The target is an (S)-ureidoglycine aminohydrolase cupin domain-containing protein from Chlamydomonadales, and the binder is an 84-residue minibinder.

Target sequence: MWEMTPGTKYFECGVIDEICILIEGEVVITDSDGQSETYVGGQAFILPAGFKGTWKTVKPVKKYFAMHFNKA

Starting binder sequence: GPVYMVLSLDQVADIVFKELQKEEVDEKKALYVKVKGRPFKIKLLMIGGEKWVMIEKMRTGDEFLFQAPEEKKDLRFVLAVILQ

Here is the predicted structure of the unmutated complex.
Amino acid sequence: MWEMTPGTKYFECGVIDEICILIEGEVVITDSDGQSETYVGGQAFILPAGFKGTWKTVKPVKKYFAMHFNKA
Amino acid sequence: GPVYMVLSLDQVADIVFKELQKEEVDEKKALYVKVKGRPFKIKLLMIGGEKWVMIEKMRTGDEFLFQAPEEKKDLRFVLAVILQ
């Protein structure tokens, strides 16, 4: 379980897809092209392999992540 | 193939959480379940001294790996996302 205080951080995802499972809070994810999506508690979203962008915590976040491995 | 238990999401969460409460998880044990007709394989792992849950969707072979939540309500939510 993770809690994040308000703020904006740059981040890069690794070589696998990740599912972010948002228990509480509000976050804005902005990609390298400037496109943004807002997610709130009760939602889950996929961060694809190689994603680069920013994570803006708007309301304190509690989250889990799952690594997703596709079958060959 | 393996024999699957037909369980609700809540039943899967109860079983998995109970196993996670043990001092060490049994990494050789696999749970084969159908939830709303979808077949899954669930295993518990120790990685770096931490408990992890691995779930395979048996129809596609997709695998999901996440660190075991400490609370059952959080485990249920994560399972609701993955087992859909």
């Amino acid at each position: 379980m993770w809690e994040m205080t308000p703020g904006t951080k740059y981040f890069e995802c690794g070589v696998i897809d990740e599912i972010c499972i948002l228990i509480e809070g509000e976050v804005v994810i902005t990609d390298s092209d400037g496109q943004s999506e807002t997610y709130v508690g009760g939602q889950a979203f996929i961060l694809p392999a190689g994603f680069k962008g920013t994570w803006k915590t708007v309301k304190p976040v509690k989250k889990y992540f799952a690594m997703h491995f596709n079958k060959a | 193939g393996p024999v699957y238990m037909v369980l609700s999401l809540d039943q899967v969460a109860d079983i998995v959480f109970k196993e996670l409460q043990k001092e060490e998880v049994d990494e050789k044990k696999a749970l084969y379940v159908k939830v709303k007709g979808r077949p899954f394989k669930i295993k518990l792992l120790m990685i770096g001294g931490e408990k992890w849950v691995m779930i395979e969707k048996m129809r596609t072979g997709d695998e999901f790996l996440f660190q075991a939540p400490e609370e059952k309500k959080d485990l249920r939510f994560v399972l609701a996302v993955i087992l859909q």

Every structure and every binding outcome described here is a computed prediction, not a laboratory measurement.

The first round changes two neighbors on the binder's strand 4. Flagging D62T/F64I: probably indistinguishable from the starting design in binding. D62 hydrogen-bonds to the target's H68 and packs against it; T62 keeps only the packing. F64 lies against target residues I19 and H68, and the smaller I64 keeps H68 alone. Contacts are lost without a predicted penalty, perhaps because both new side chains still cover H68. The starting design remains the current lead.

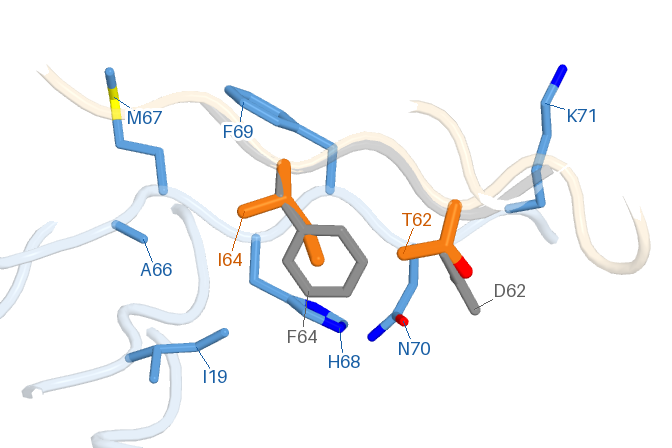
Close-up of D62T and F64I, with the old side chains in gray, the new ones in orange and target residues I19, A66, M67, H68, F69, N70 and K71 in blue. In every panel, a dashed line is a polar contact in that particular model; the text follows the consensus of the predictions, so the two can differ.

The second round moves to strand 2 of the binder. After K43R, the binder is predicted to hold on to the target about as tightly as the current lead does. Neither K43 nor R43 has a steady contact with the target, and the mutation keeps the positive charge, so little at the interface should change. The lead stays as it was.

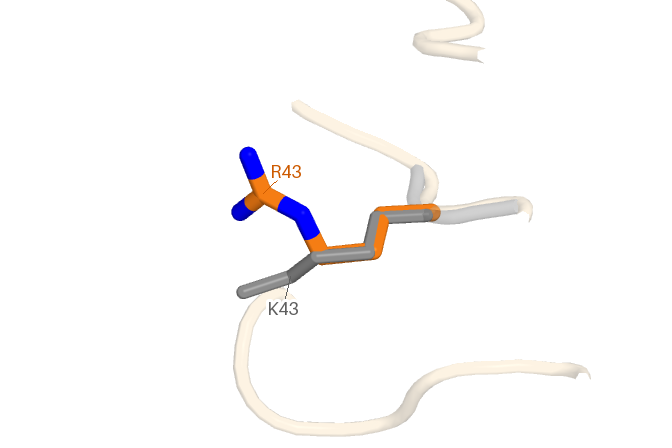
Close-up of K43R, where no target residue is close enough to be drawn.

The third round combines three strand 4 mutations with one in the following loop. After E63W/L65W/Q67A/P69D, the binder is expected to show a large loss in affinity relative to the current lead. In the lead, E63 and L65 pair backbone to backbone with the target's F69 and M67 and pack on them, P69 packs on Y64, and Q67 only grazes Y64. With all four changed, the model finds no placement it trusts. Two bulky tryptophans in the pairing strand may be hard to fit, but the mutations cannot be judged separately. The set is dropped.

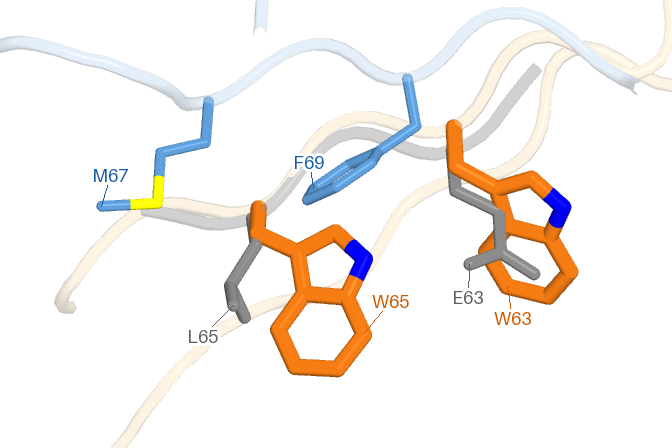
Close-up of E63W and L65W beside target residues M67 and F69.

The fourth round again spans strand 4, the loop and helix 2. By computation, L65F/P69F/K73A/D74W renders the binder far less sticky toward the target. L65 and P69 have the roles just described. D74, on helix 2, forms a salt bridge with the target's K62 and also hydrogen-bonds to and packs on Y64, while K73 has no steady contact. Tryptophan cannot replace the negative charge at 74, a plausible part of the problem, though the modelled interface as a whole becomes uncertain. The lead is unchanged.

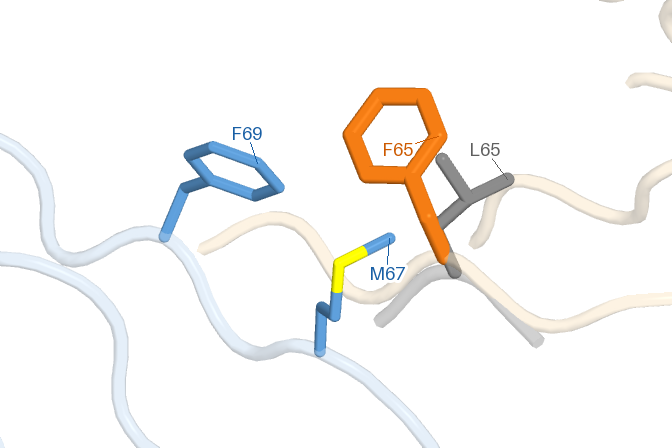
Close-up of L65F beside target residues M67 and F69.

The fifth round replaces polar and charged residues. Computed for D62Q/Q67R/E71I/D74Q: much weaker binding to the target. In the lead, E71 in the loop and D74 on helix 2 both form salt bridges with K62. Isoleucine and glutamine are uncharged, so this round removes both of those partners at once, which may well hurt. No reliable pose remains to show what the new side chains do, and D62Q and Q67R may contribute. None of the four is kept.

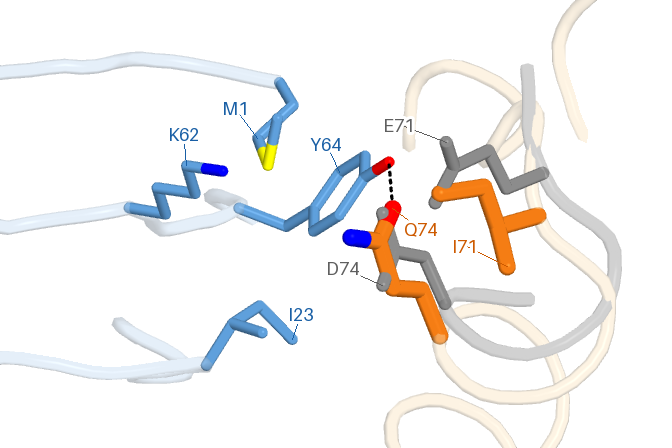
Close-up of E71I and D74Q beside target residues M1, I23, K62 and Y64.

The sixth round pairs a loop residue with one on helix 2. If the current lead is edited by V3T/F77Q, it is predicted to bind the target more strongly. V3 has no steady target contact, and neither does T3. F77 packs on I21, I23 and G42 of the target; Q77 keeps only I23. The gain therefore comes with less contact, not more, and the contacts do not explain it. Nor does this round separate the two mutations. Both are carried forward in the new lead.

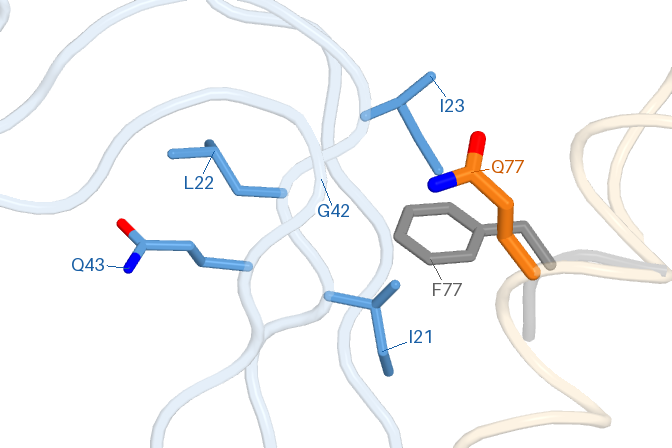
Close-up of F77Q beside target residues I21, L22, I23, G42 and Q43.

The seventh round works from that lead, on strand 4 and helix 2. Flagging E63L/D74N: probably far looser than the current lead. L63 preserves both the backbone pairing with F69 and the packing on it. N74 still hydrogen-bonds to Y64 and packs on it, but loses the salt bridge with K62 and the contact with I23. Since asparagine is neutral, the missing charge opposite K62 is a likely reason, though E63L is not cleared. Neither mutation is retained.

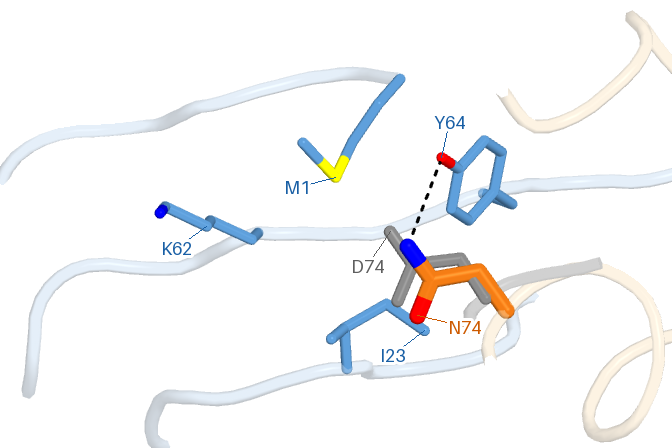
Close-up of D74N beside target residues M1, I23, K62 and Y64.

The eighth round keeps a negative charge at 74 while changing three other positions. After E63I/Q67H/D74E/Q77K, the binder is predicted to hold on to the target far more loosely than the current lead does. Glutamate is longer than aspartate, so charge alone may not be enough at 74. K77 also puts a positive charge where Q77 had packed on the hydrophobic I23. Either could matter, but the pose is too uncertain to say. The lead stands.

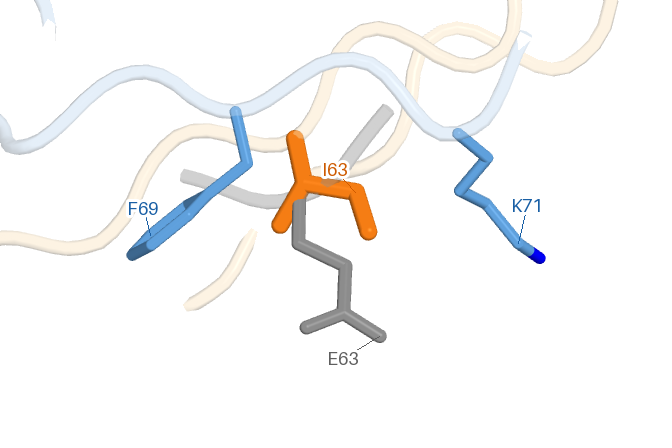
Close-up of E63I beside target residues F69 and K71.

The ninth round touches strand 4 once and helix 2 three times. After L65M/K73G/D74V/V81E, the binder is expected to show a large loss in affinity relative to the current lead. D74V removes the charge facing K62, and V81E places a charge where valine had packed on the target's I21 and A44, a greasy patch poorly suited to it. Both are plausible causes, but the confident pose is gone, and L65M and K73G changed too. All four are discarded.

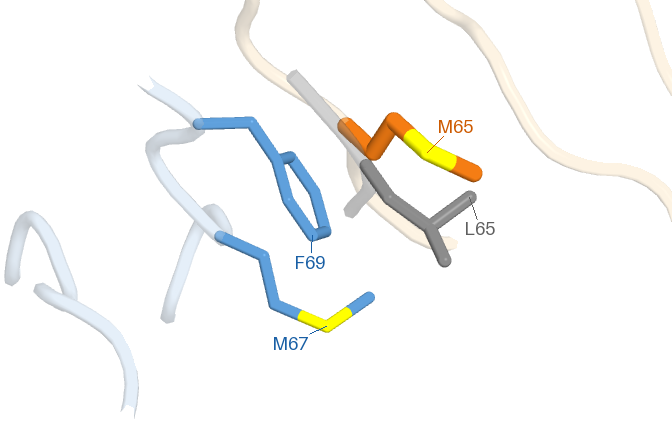
Close-up of L65M beside target residues M67 and F69.

The tenth round is a single mutation in the loop before helix 2. By computation, E71T renders the binder stickier toward the target. E71 forms a salt bridge with K62, whereas T71 has no steady contact. Meanwhile the backbone of neighboring E70 gains a hydrogen bond to Y64, and the like charge of the binder's K73 is no longer close to K62. These shifts may outweigh the lost salt bridge, especially as D74 still offers K62 a negative partner. E71T joins the lead.

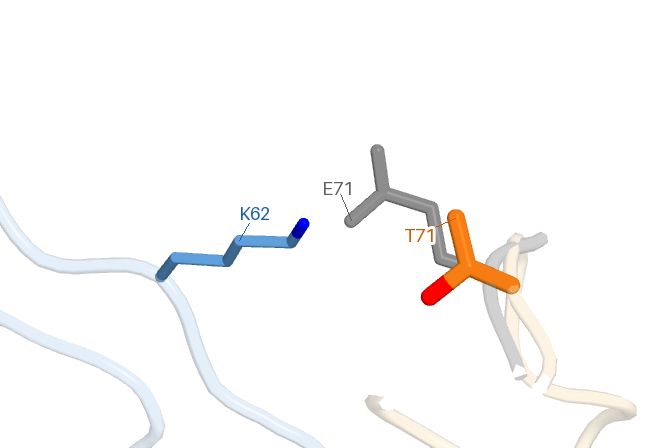
Close-up of E71T beside target residue K62.

The eleventh round spreads over strand 4, the loop and helix 2. Computed for G61R/E70W/Q77I/V81Y: much weaker binding to the target. Some contacts are gained: R61 packs on K71, W70 on M1, and Y81 adds a hydrogen bond to the backbone of G42 while still packing on I21 and A44. I77 still packs on I23. But W70 gives up E70's salt bridge with K62, and R61 brings a positive charge against the positive K71. Those are possible costs, not proven ones. The lead is unchanged.

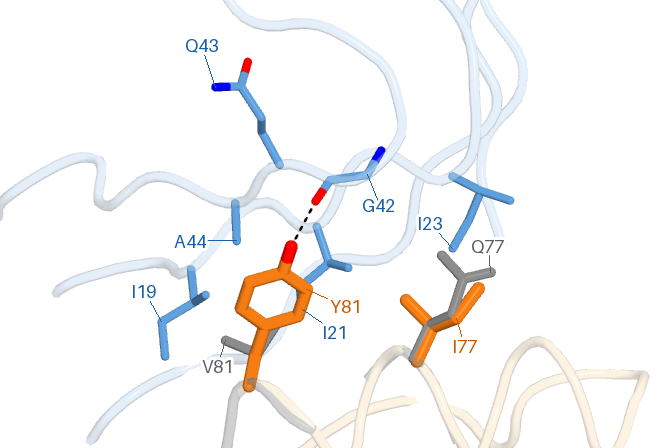
Close-up of Q77I and V81Y beside target residues I19, I21, I23, G42, Q43 and A44.

The twelfth round returns to strand 4 and the loop. If the current lead is edited by L65W/P69Q, it is predicted to bind the target far less strongly. L65 pairs with M67 through its backbone and packs on it; P69 packs on Y64. With both replaced, the model can no longer place the binder with confidence. Tryptophan's bulk may be too much beside M67, but P69Q shares the suspicion. Both are rejected.

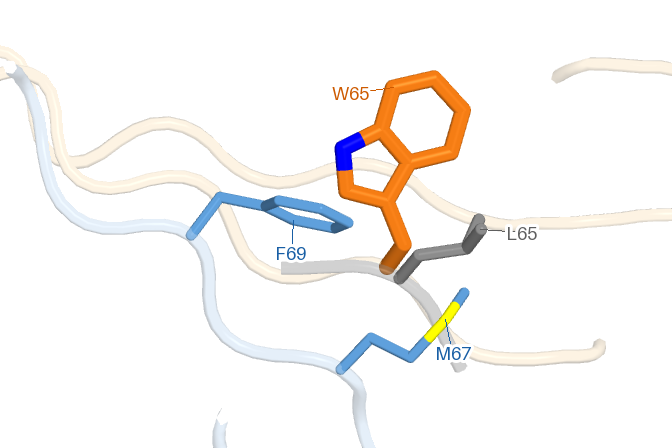
Close-up of L65W beside target residues M67 and F69.

The thirteenth round alters strand 3. Flagging E50K: probably indistinguishable from the current lead. The mutation reverses a charge, yet neither E50 nor K50 has a steady target contact, so the change probably falls outside the part of the surface that matters. It is not carried forward.

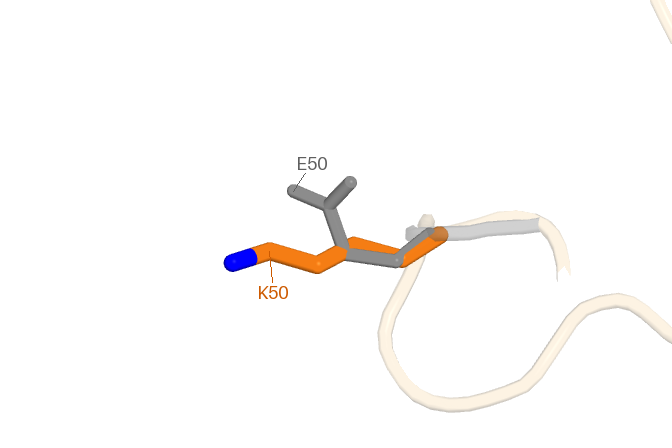
Close-up of E50K, where no target residue is close enough to be drawn.

The fourteenth round changes helix 1, a loop, strand 1 and strand 3 together. After F17Y/A30E/L31I/W52H, the binder is predicted to hold on to the target more tightly than the current lead does. Only position 52 touches the target beforehand: W52 packs on M67, and H52 makes no steady contact. The other three have none before or after. The contacts do not account for the gain, and it cannot be assigned to any one mutation. All four enter the new lead.

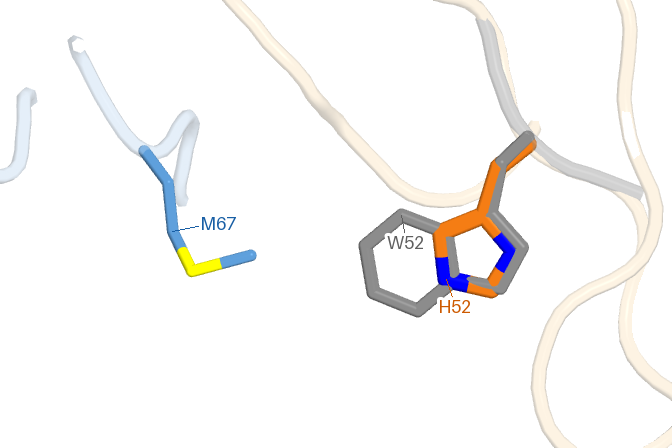
Close-up of W52H beside target residue M67.

The fifteenth round reverses one earlier change on helix 2. After Q77F, the binder is expected to show a loss in affinity relative to the current lead. F77 recovers packing on I21 and G42 as well as I23, so it touches more of the target and is still predicted to bind less well. Here the mutation stands alone, which supports glutamine over phenylalanine at 77, though the contacts leave the reason open. Q77 stays.

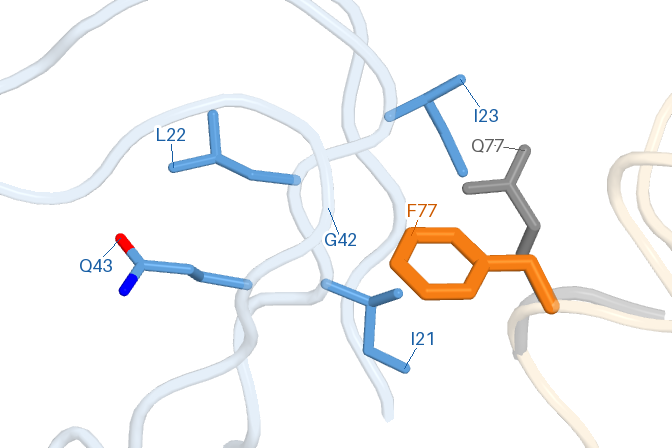
Close-up of Q77F beside target residues I21, L22, I23, G42 and Q43.

The sixteenth round tests strand 4 with a lone charge reversal. By computation, E63K renders the binder no more or less sticky toward the target. E63 packs on F69 and K71 and forms a salt bridge with K71; K63 loses all of that but keeps the backbone pairing with F69. That surviving pairing may be what counts most here. E63 remains.

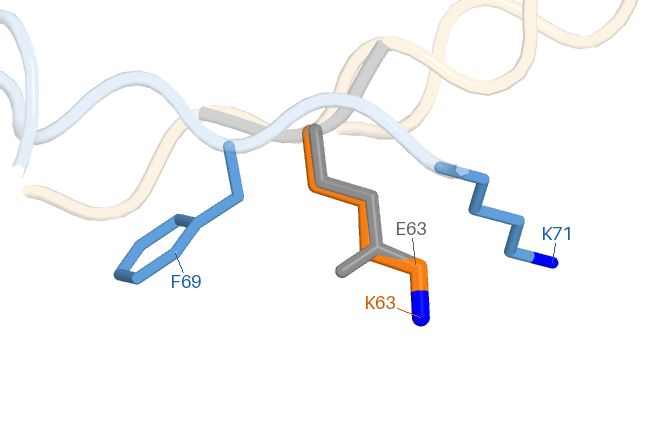
Close-up of E63K beside target residues F69 and K71.

The overall best is thus the lead from the fourteenth round, carrying V3T, F17Y, A30E, L31I, W52H, E71T and F77Q, and it is predicted to bind far more strongly than the starting design.

Final binder sequence: GPTYMVLSLDQVADIVYKELQKEEVDEKKEIYVKVKGRPFKIKLLMIGGEKHVMIEKMRTGDEFLFQAPETKKDLRQVLAVILQ

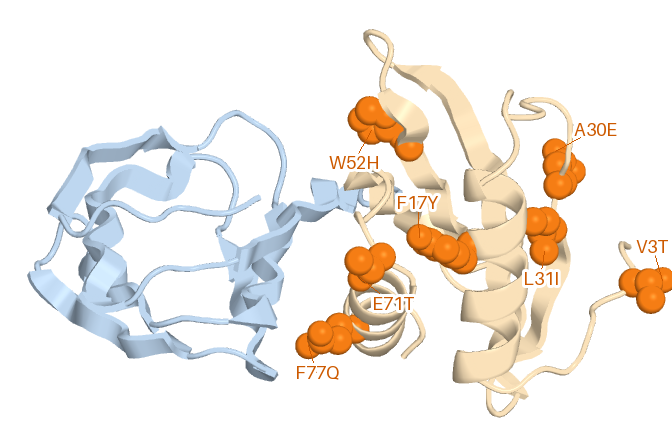
The whole final complex, with the target in pale blue, the binder in pale orange and the side chains that differ from the start as orange spheres.

For this target, the predictions favor a binder strand that pairs with the target's edge at M67 and F69, flanked by a helix over I21, I23 and A44. Position 65 carries the pairing with M67, and leucine is the safe choice: tryptophan, phenylalanine and methionine appear only in sets that fail badly, though never alone. Position 63 seems to need its backbone more than its side chain, since lysine is tolerated there. Positions 62 and 64 tolerate threonine and isoleucine together, both still resting on H68.

K62 calls for a negative partner, and aspartate at 74 is the best supported. All five replacements, glutamate included, fall in much weaker sets, again never in isolation. E70 provides a second negative charge, while E71 is better as threonine. P69, which packs on Y64, is best left alone, because every set that changes it fares far worse.

On the helix, 77 favors glutamine over phenylalanine, a reminder that more contact does not guarantee tighter predicted binding. Valine at 81 suits the hydrophobic patch of I21 and A44; glutamate and tyrosine there occur only in failing combinations. What to avoid, then, is swapping several of these core positions at once, neutralizing the charge at 74, or judging a mutation by its contact count alone.